Researcher: The target is a hemerythrin-like domain-containing protein from Burkholderiales: MEPDSPEADDAVVMLVAQHRRLEELLRRLTGAEAEDRRREALQEAGDELALHLLAEERVFYPAVAGASTEDVLLESLEEHLALKRLVADLLVMDPADTTFGAKAHVLQEQCEHHHEEEEEHLFPKVVLLLPQAHRLDLGREMLREQGRLRRDGAPREALRGQTDAAEPLRAD

The starting design is an 80-residue minibinder: DDALVRFIELLQESDNPLFRIIGRYLERNADRLGPESVRQLKAVVEAADDNIDGDPEEVDALVQALAAILLRAEDDDDDR

The predicted pose of the binder on its target:
Amino acid sequence: MEPDSPEADDAVVMLVAQHRRLEELLRRLTGAEAEDRRREALQEAGDELALHLLAEERVFYPAVAGASTEDVLLESLEEHLALKRLVADLLVMDPADTTFGAKAHVLQEQCEHHHEEEEEHLFPKVVLLLPQAHRLDLGREMLREQGRLRRDGAPREALRGQTDAAEPLRAD
Amino acid sequence: DDALVRFIELLQESDNPLFRIIGRYLERNADRLGPESVRQLKAVVEAADDNIDGDPEEVDALVQALAAILLRAEDDDDDR
Repeated sequence: MEPDSPEADDAVVMLVAQHRRLEELLRRLTGAEAEDRRREALQEAGDELALHLLAEERVFYPAVAGASTEDVLLESLEEHLALKRLVADLLVMDPADTTFGAKAHVLQEQCEHHHEEEEEHLFPKVVLLLPQAHRLDLGREMLREQGRLRRDGAPREALRGQTDAAEPLRAD
Repeated sequence: DDALVRFIELLQESDNPLFRIIGRYLERNADRLGPESVRQLKAVVEAADDNIDGDPEEVDALVQALAAILLRAEDDDDDR
């Protein structure tokens, strides 16, 4: 999908693109051995993951919540908690720690699982249930929320306060 | 049957991520569709011809027609 096409603002198209970007960033993290490379890769992946997860929680999930999506959304929110905990742990670890690579690999695997679950079980329902005009509005709203989070600075740091329990599913 | 399978393959080869998502969903769920839903899907496939990646308004109309058929099929399955 071309970045400047009208379909690029579709929330589902946008989320799939963010999934692919995150998977690339996490490959760079797990492939990094030098401490400065690990630190840089973690900060970049952490920021992108925070923007992605928080836009889903604050904009996308509430807008698509309903009888047919509730169970998948509740599971997705628990998977978000697991990802937030892993990122928070990695952010305070010494990159030279002997377990850093293993924890980064677990983050990568859990993120890929979460993306697969959404793409196989959530996104098809959203595409089938919501008209394109609504998905375009959601995409633009997600971009505004991600912009706000980016302006607040270091979005990865927002996740550190969200590791106690999964976010509740909010109704629109 | 061969036309529906070919259509699912066409969706999954599309540059449009929405069609790839729908194609995967159809591939996983085609065996659960009743005969009426299959007939409706075949009619949509025939009407779509080979313009799946064409005019955006026609693409959206196709997505909505497929969605209506699939949502109806899910409701019938849940009643069993």

Where do they meet?

Modeller: On binder helix 2, P17 and L18 cover the target around V13, I21 and Y25 meet target P124, and I22 meets target V127. On helix 4, A67 and L70 rest against target L128, and L71 against target L129. These structures are modelled, and every verdict on binding is a prediction drawn from them, not a measurement.

Researcher: Call the best binder so far the parent. What do the swaps D15S, L66Q and A67V do to it?

Modeller: They bring a predicted loss. A67 lay against target L128, while L66 grazed it and D15 grazed target M1. The mutant cannot be placed reliably, so the cause is unclear.

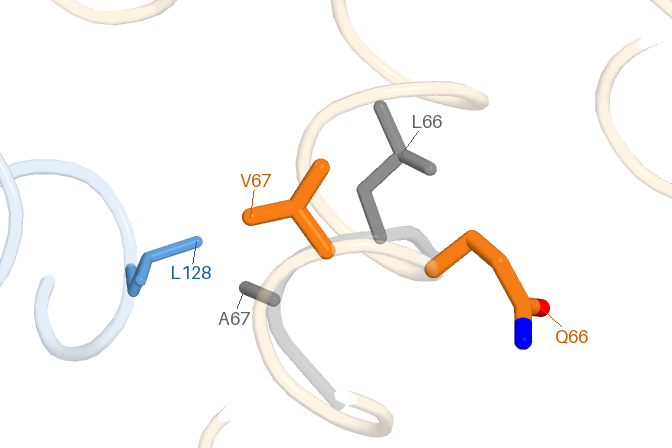
A67V and L66Q near target L128, overlaid on the parent's pose, with old side chains gray, new ones orange and target residues blue. Only one of the repeated predictions is pictured each time, with dashes for its possible hydrogen bonds; some don't hold up in repeat predictions, and the text doesn't count them.

Researcher: What about N29R?

Modeller: It scores level with the parent. Neither side chain keeps a contact with the target from this helix 2 position.

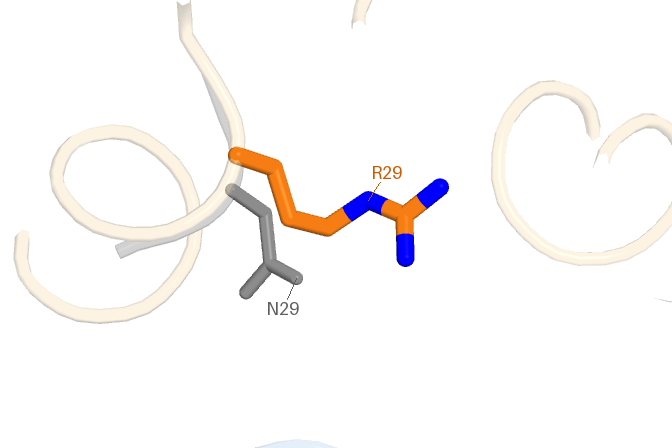
N29R, with the parent overlaid on the new pose and no target residue near enough to draw.

Researcher: And P17A, D60S and A67I?

Modeller: The prediction hardly moves. A17 keeps target V13 and adds V16, I67 stays on target L128, and S60 gives up a faint touch on target Q132. The binder shifts and its R28 pairs with target E120, without net benefit.

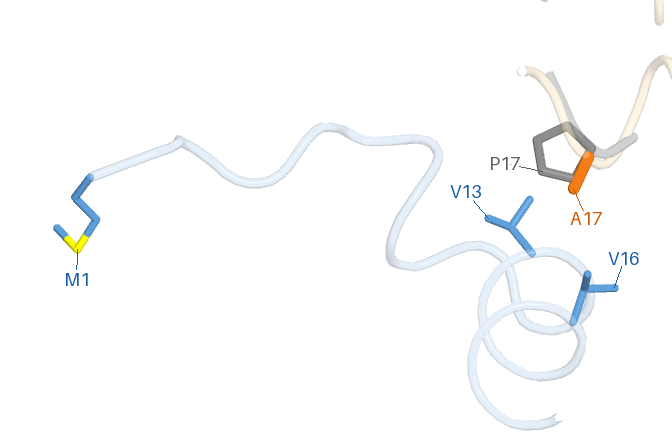
P17A beside target M1, V13 and V16.

Researcher: How do L18R, Y25Q and L70A fare?

Modeller: The calculation disfavors them. L18 covered target D10, V12 and V13, Y25 met target P124, and L70 met target L128. The mutant finds no dependable pose, perhaps because so much nonpolar surface disappears at once.

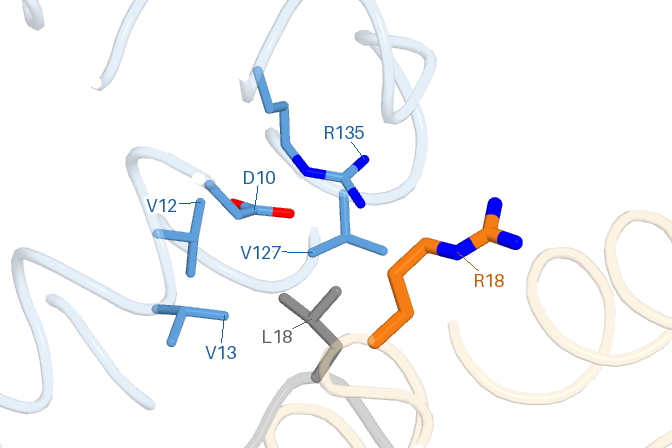
L18R among target D10, V12, V13, V127 and R135.

Researcher: R24K with A67L?

Modeller: Predicted binding is about the same. Position 24 has no lasting contact either way. The pose shifts, position 67 trades target L128 for V127, and binder R32 forms a salt bridge with target E120.

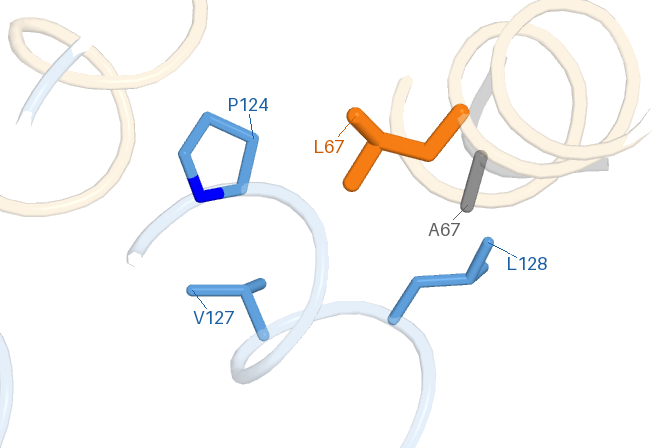
A67L near target P124, V127 and L128, with the parent overlaid on the new pose.

Researcher: R28M alone?

Modeller: The calculation is indifferent. Methionine rests against target E120, which arginine only brushed, but a nonpolar chain probably gains little beside a carboxylate.

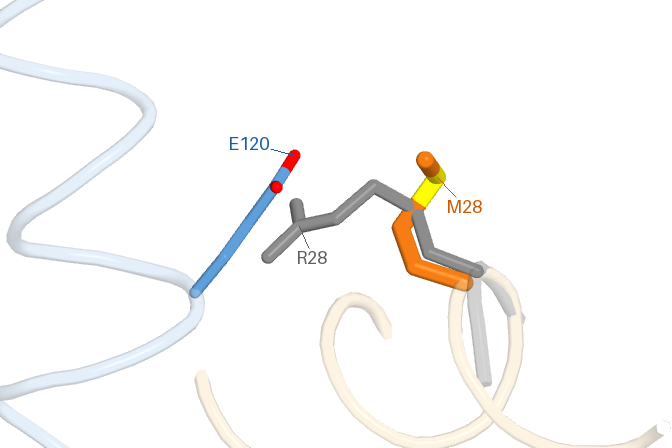
R28M beside target E120, with the parent overlaid on the new pose.

Researcher: What happens with Y25V and P56E?

Modeller: There is no clear predicted change. Position 25 moves from target P124 to E120, and E56 grazes target Q132. Binder D60 pairs with target R135 and binder Q64 hydrogen-bonds to the target's V127 backbone, yet these additions bring no advantage.

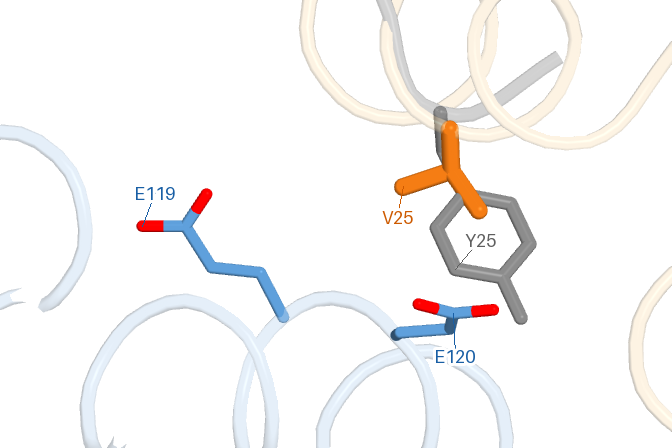
Y25V near target E119 and E120, with the parent overlaid on the new pose.

Researcher: I21E and R28N?

Modeller: This mutant is predicted to bind worse and has no reliable placement. I21 lay on target P124, whereas R28 only skimmed target E120. Putting a charge against a nonpolar ring is the likelier problem, though neither swap is isolated.

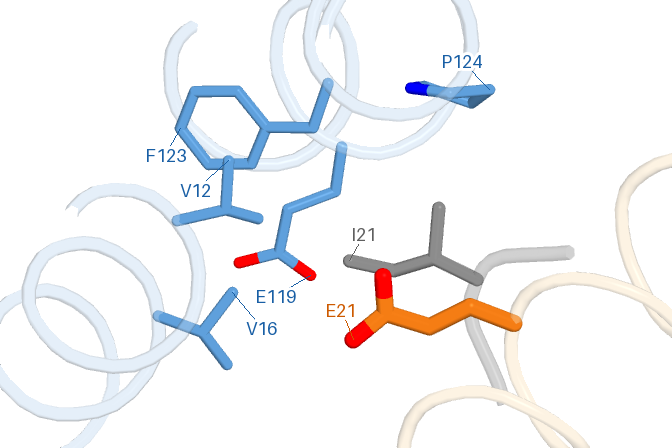
I21E overlaid on the parent's pose, among target V12, V16, E119, F123 and P124.

Researcher: What does A67Y do?

Modeller: It scores alongside the parent. Tyrosine extends from target L128 to P124 and V127. Binder D60 and R24 form salt bridges with target R135 and E119, but R24 also nears target R20, whose like charge may offset them.

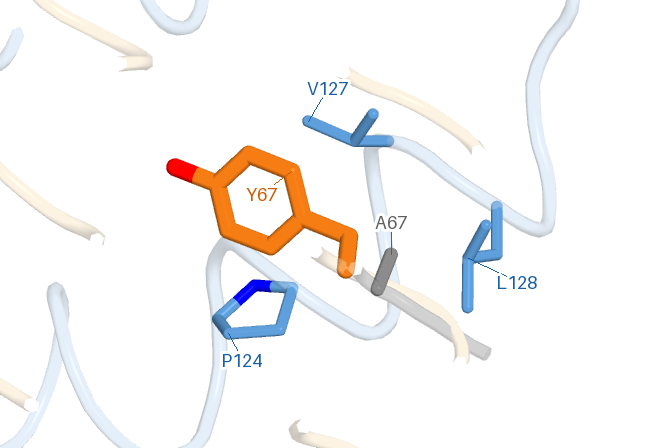
A67Y near target P124, V127 and L128, with the parent overlaid on the new pose.

Researcher: And L70A with E74W?

Modeller: The modelled interface holds steady. L70's contact with target L128 and E74's light touch on target K125 both vanish. That tolerance suggests L70A was not the main trouble when combined with L18R and Y25Q.

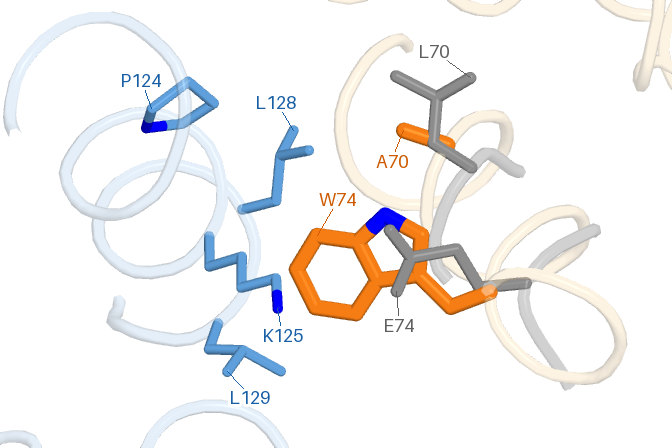
E74W and L70A near target P124, K125, L128 and L129.

Researcher: Still on the starting design, what about Y25I and Q64R?

Modeller: A predicted gain makes this the parent. Q64 had no stable contact, but R64 lies against target L128 and hydrogen-bonds to the backbone of V127 and L128, despite target R135 nearby. Arginine plausibly suits the exposed carbonyls at this helix end. I25 leaves target P124 and grazes E119, while binder R24 and R28 pair with target E119 and E120, with R24 also near target R20. Either swap could be responsible.

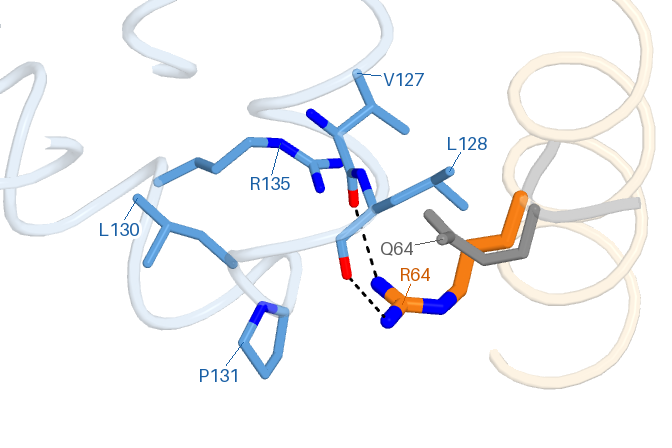
Q64R near target V127, L128, L130, P131 and R135, with the earlier binder overlaid on the new pose.

Researcher: N29R again, now with L71V?

Modeller: The modelled interface improves greatly, and both swaps carry forward. N29's hydrogen bond to target E120 becomes a salt bridge with added packing. V71 keeps leucine's partners, target P124, K125 and L128, and may fit them more snugly. N29R was neutral earlier, when it had no partner, so the gain may reflect its new setting, the valine or both.

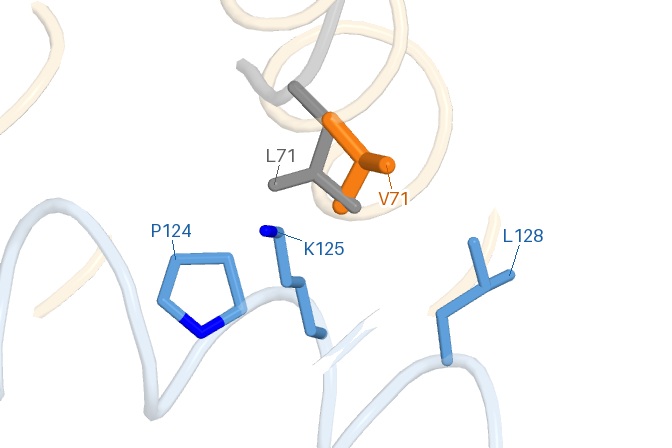
L71V against target P124, K125 and L128.

Researcher: How about P17M, L18F and G54A?

Modeller: That mutant scores far below the parent. M17 stays on target V13, F18 adds target D10 and V127 to leucine's contacts, and position 54 remains unengaged. Binder N16 and A67 gain contacts with target E7 and L128, but binder D60 loses its salt bridge to target R135. The extra bulk may disturb that pairing.

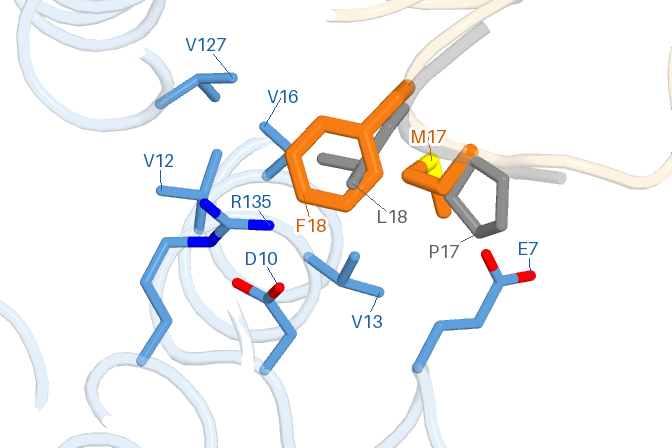
L18F and P17M among target E7, D10, V12, V13, V16, V127 and R135.

Researcher: V63A by itself?

Modeller: It is favored by the calculation and joins the parent. Both side chains merely graze target V127, so the effect looks indirect. Binder I21, D60 and A67 gain contact with target V13, Q132 and L128 respectively, while binder L18 leaves target V12. A smaller residue may let the helices settle better.

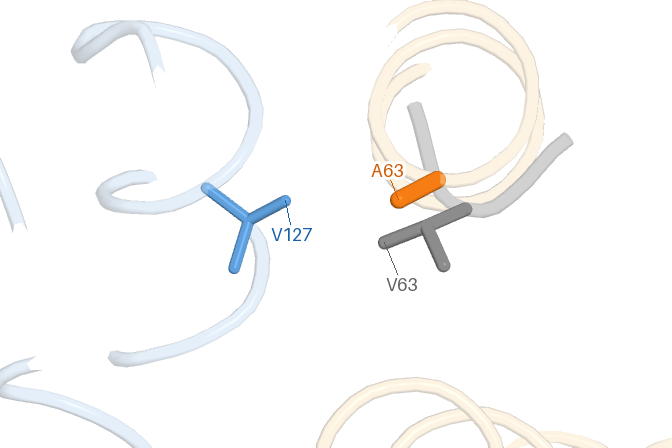
V63A beside target V127.

Researcher: D60W and A68F?

Modeller: The modelled interface deteriorates. W60 lies on target V127 and P131, giving up aspartate's contact with target Q132 and its salt bridge to R135. F68 meets target L128, as alanine did. The lost charge pair is a plausible cause in this parent, although D60S was tolerated in a design that lacked it.

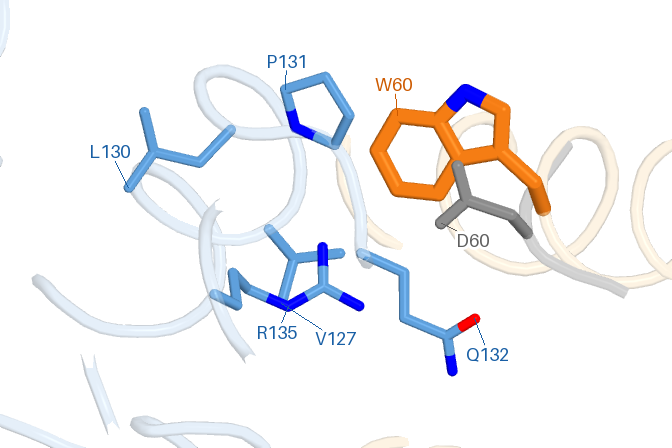
D60W among target V127, L130, P131, Q132 and R135.

Researcher: What of I25T?

Modeller: It is neither favored nor disfavored, so isoleucine stays. Threonine loses target P124 and only skims E119, suggesting that this packing matters little.

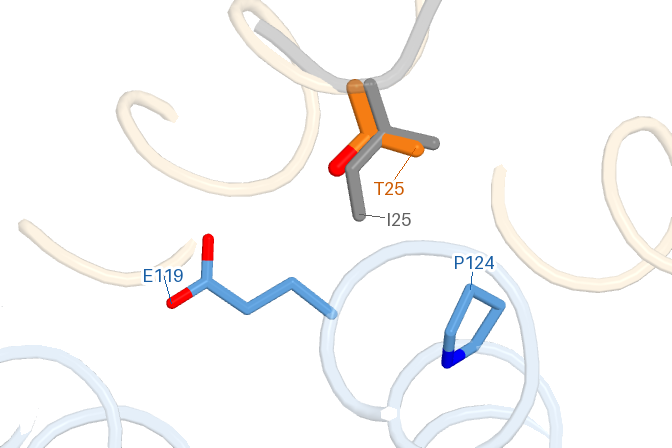
I25T near target E119 and P124.

Researcher: And I21F, R28I and D60E?

Modeller: This mutant is predicted to bind better, and all three swaps are kept. Where I21 met target V13 and V16, F21 spans target V12, V16, E119, F123 and P124, apparently filling a largely nonpolar patch between helices. E60 retains target Q132 and R135 and adds a hydrogen bond to the Q132 backbone. Position 28 trades faint contacts with target E116 and E119 for one with E120, and binder R29 stops resting on that glutamate. The credit cannot be divided.

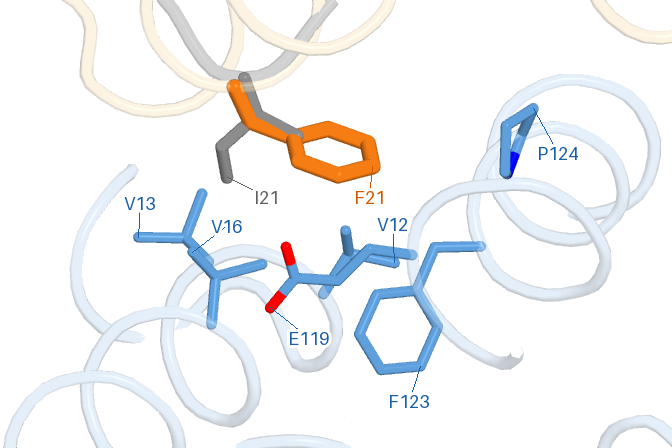
I21F among target V12, V13, V16, E119, F123 and P124.

Researcher: Which design is best overall?

Modeller: That one, which is predicted to bind far better than the start. It carries I21F, Y25I, R28I, N29R, D60E, V63A, Q64R and L71V: DDALVRFIELLQESDNPLFRFIGRILEIRADRLGPESVRQLKAVVEAADDNIDGDPEEVEALARALAAILVRAEDDDDDR

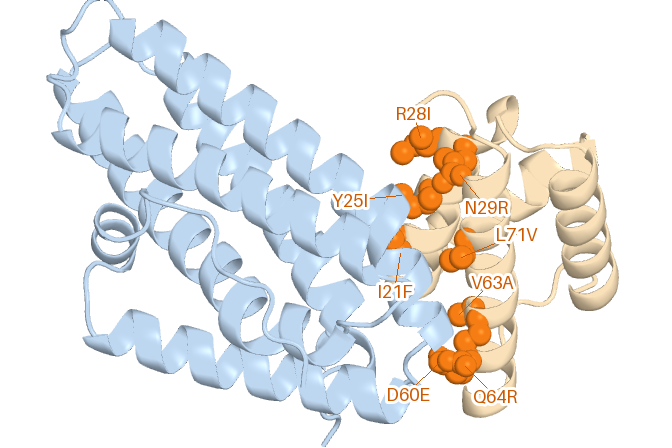
The final complex, with the target pale blue, the binder pale orange and side chains changed from the start as orange spheres.

Researcher: So what does this target want from a binder?

Modeller: The predictions favor a nonpolar center with polar anchors around it. On helix 2, that means P17 and L18 on target V13, and phenylalanine at 21 reaching from target V12 to P124. Arginine near target E120 also features, with R32 supplying the final salt bridge.

On helix 4, they favor an acid at 60 for target Q132 and R135, arginine at 64 for the backbone of target V127, L128 and L130, a small residue at 63, and valine at 71 against target P124, K125 and L128. Among the gains, only V63A stands alone, so the other preferences are inferred from combinations.

Binder positions 25 and 67 tolerate varied side chains. The predictions disfavor mutants that put charge at 18 or 21, add bulk at 17 and 18 together, or bring large aromatics to 60 and 68. Touching more of the target does not by itself bring a predicted gain.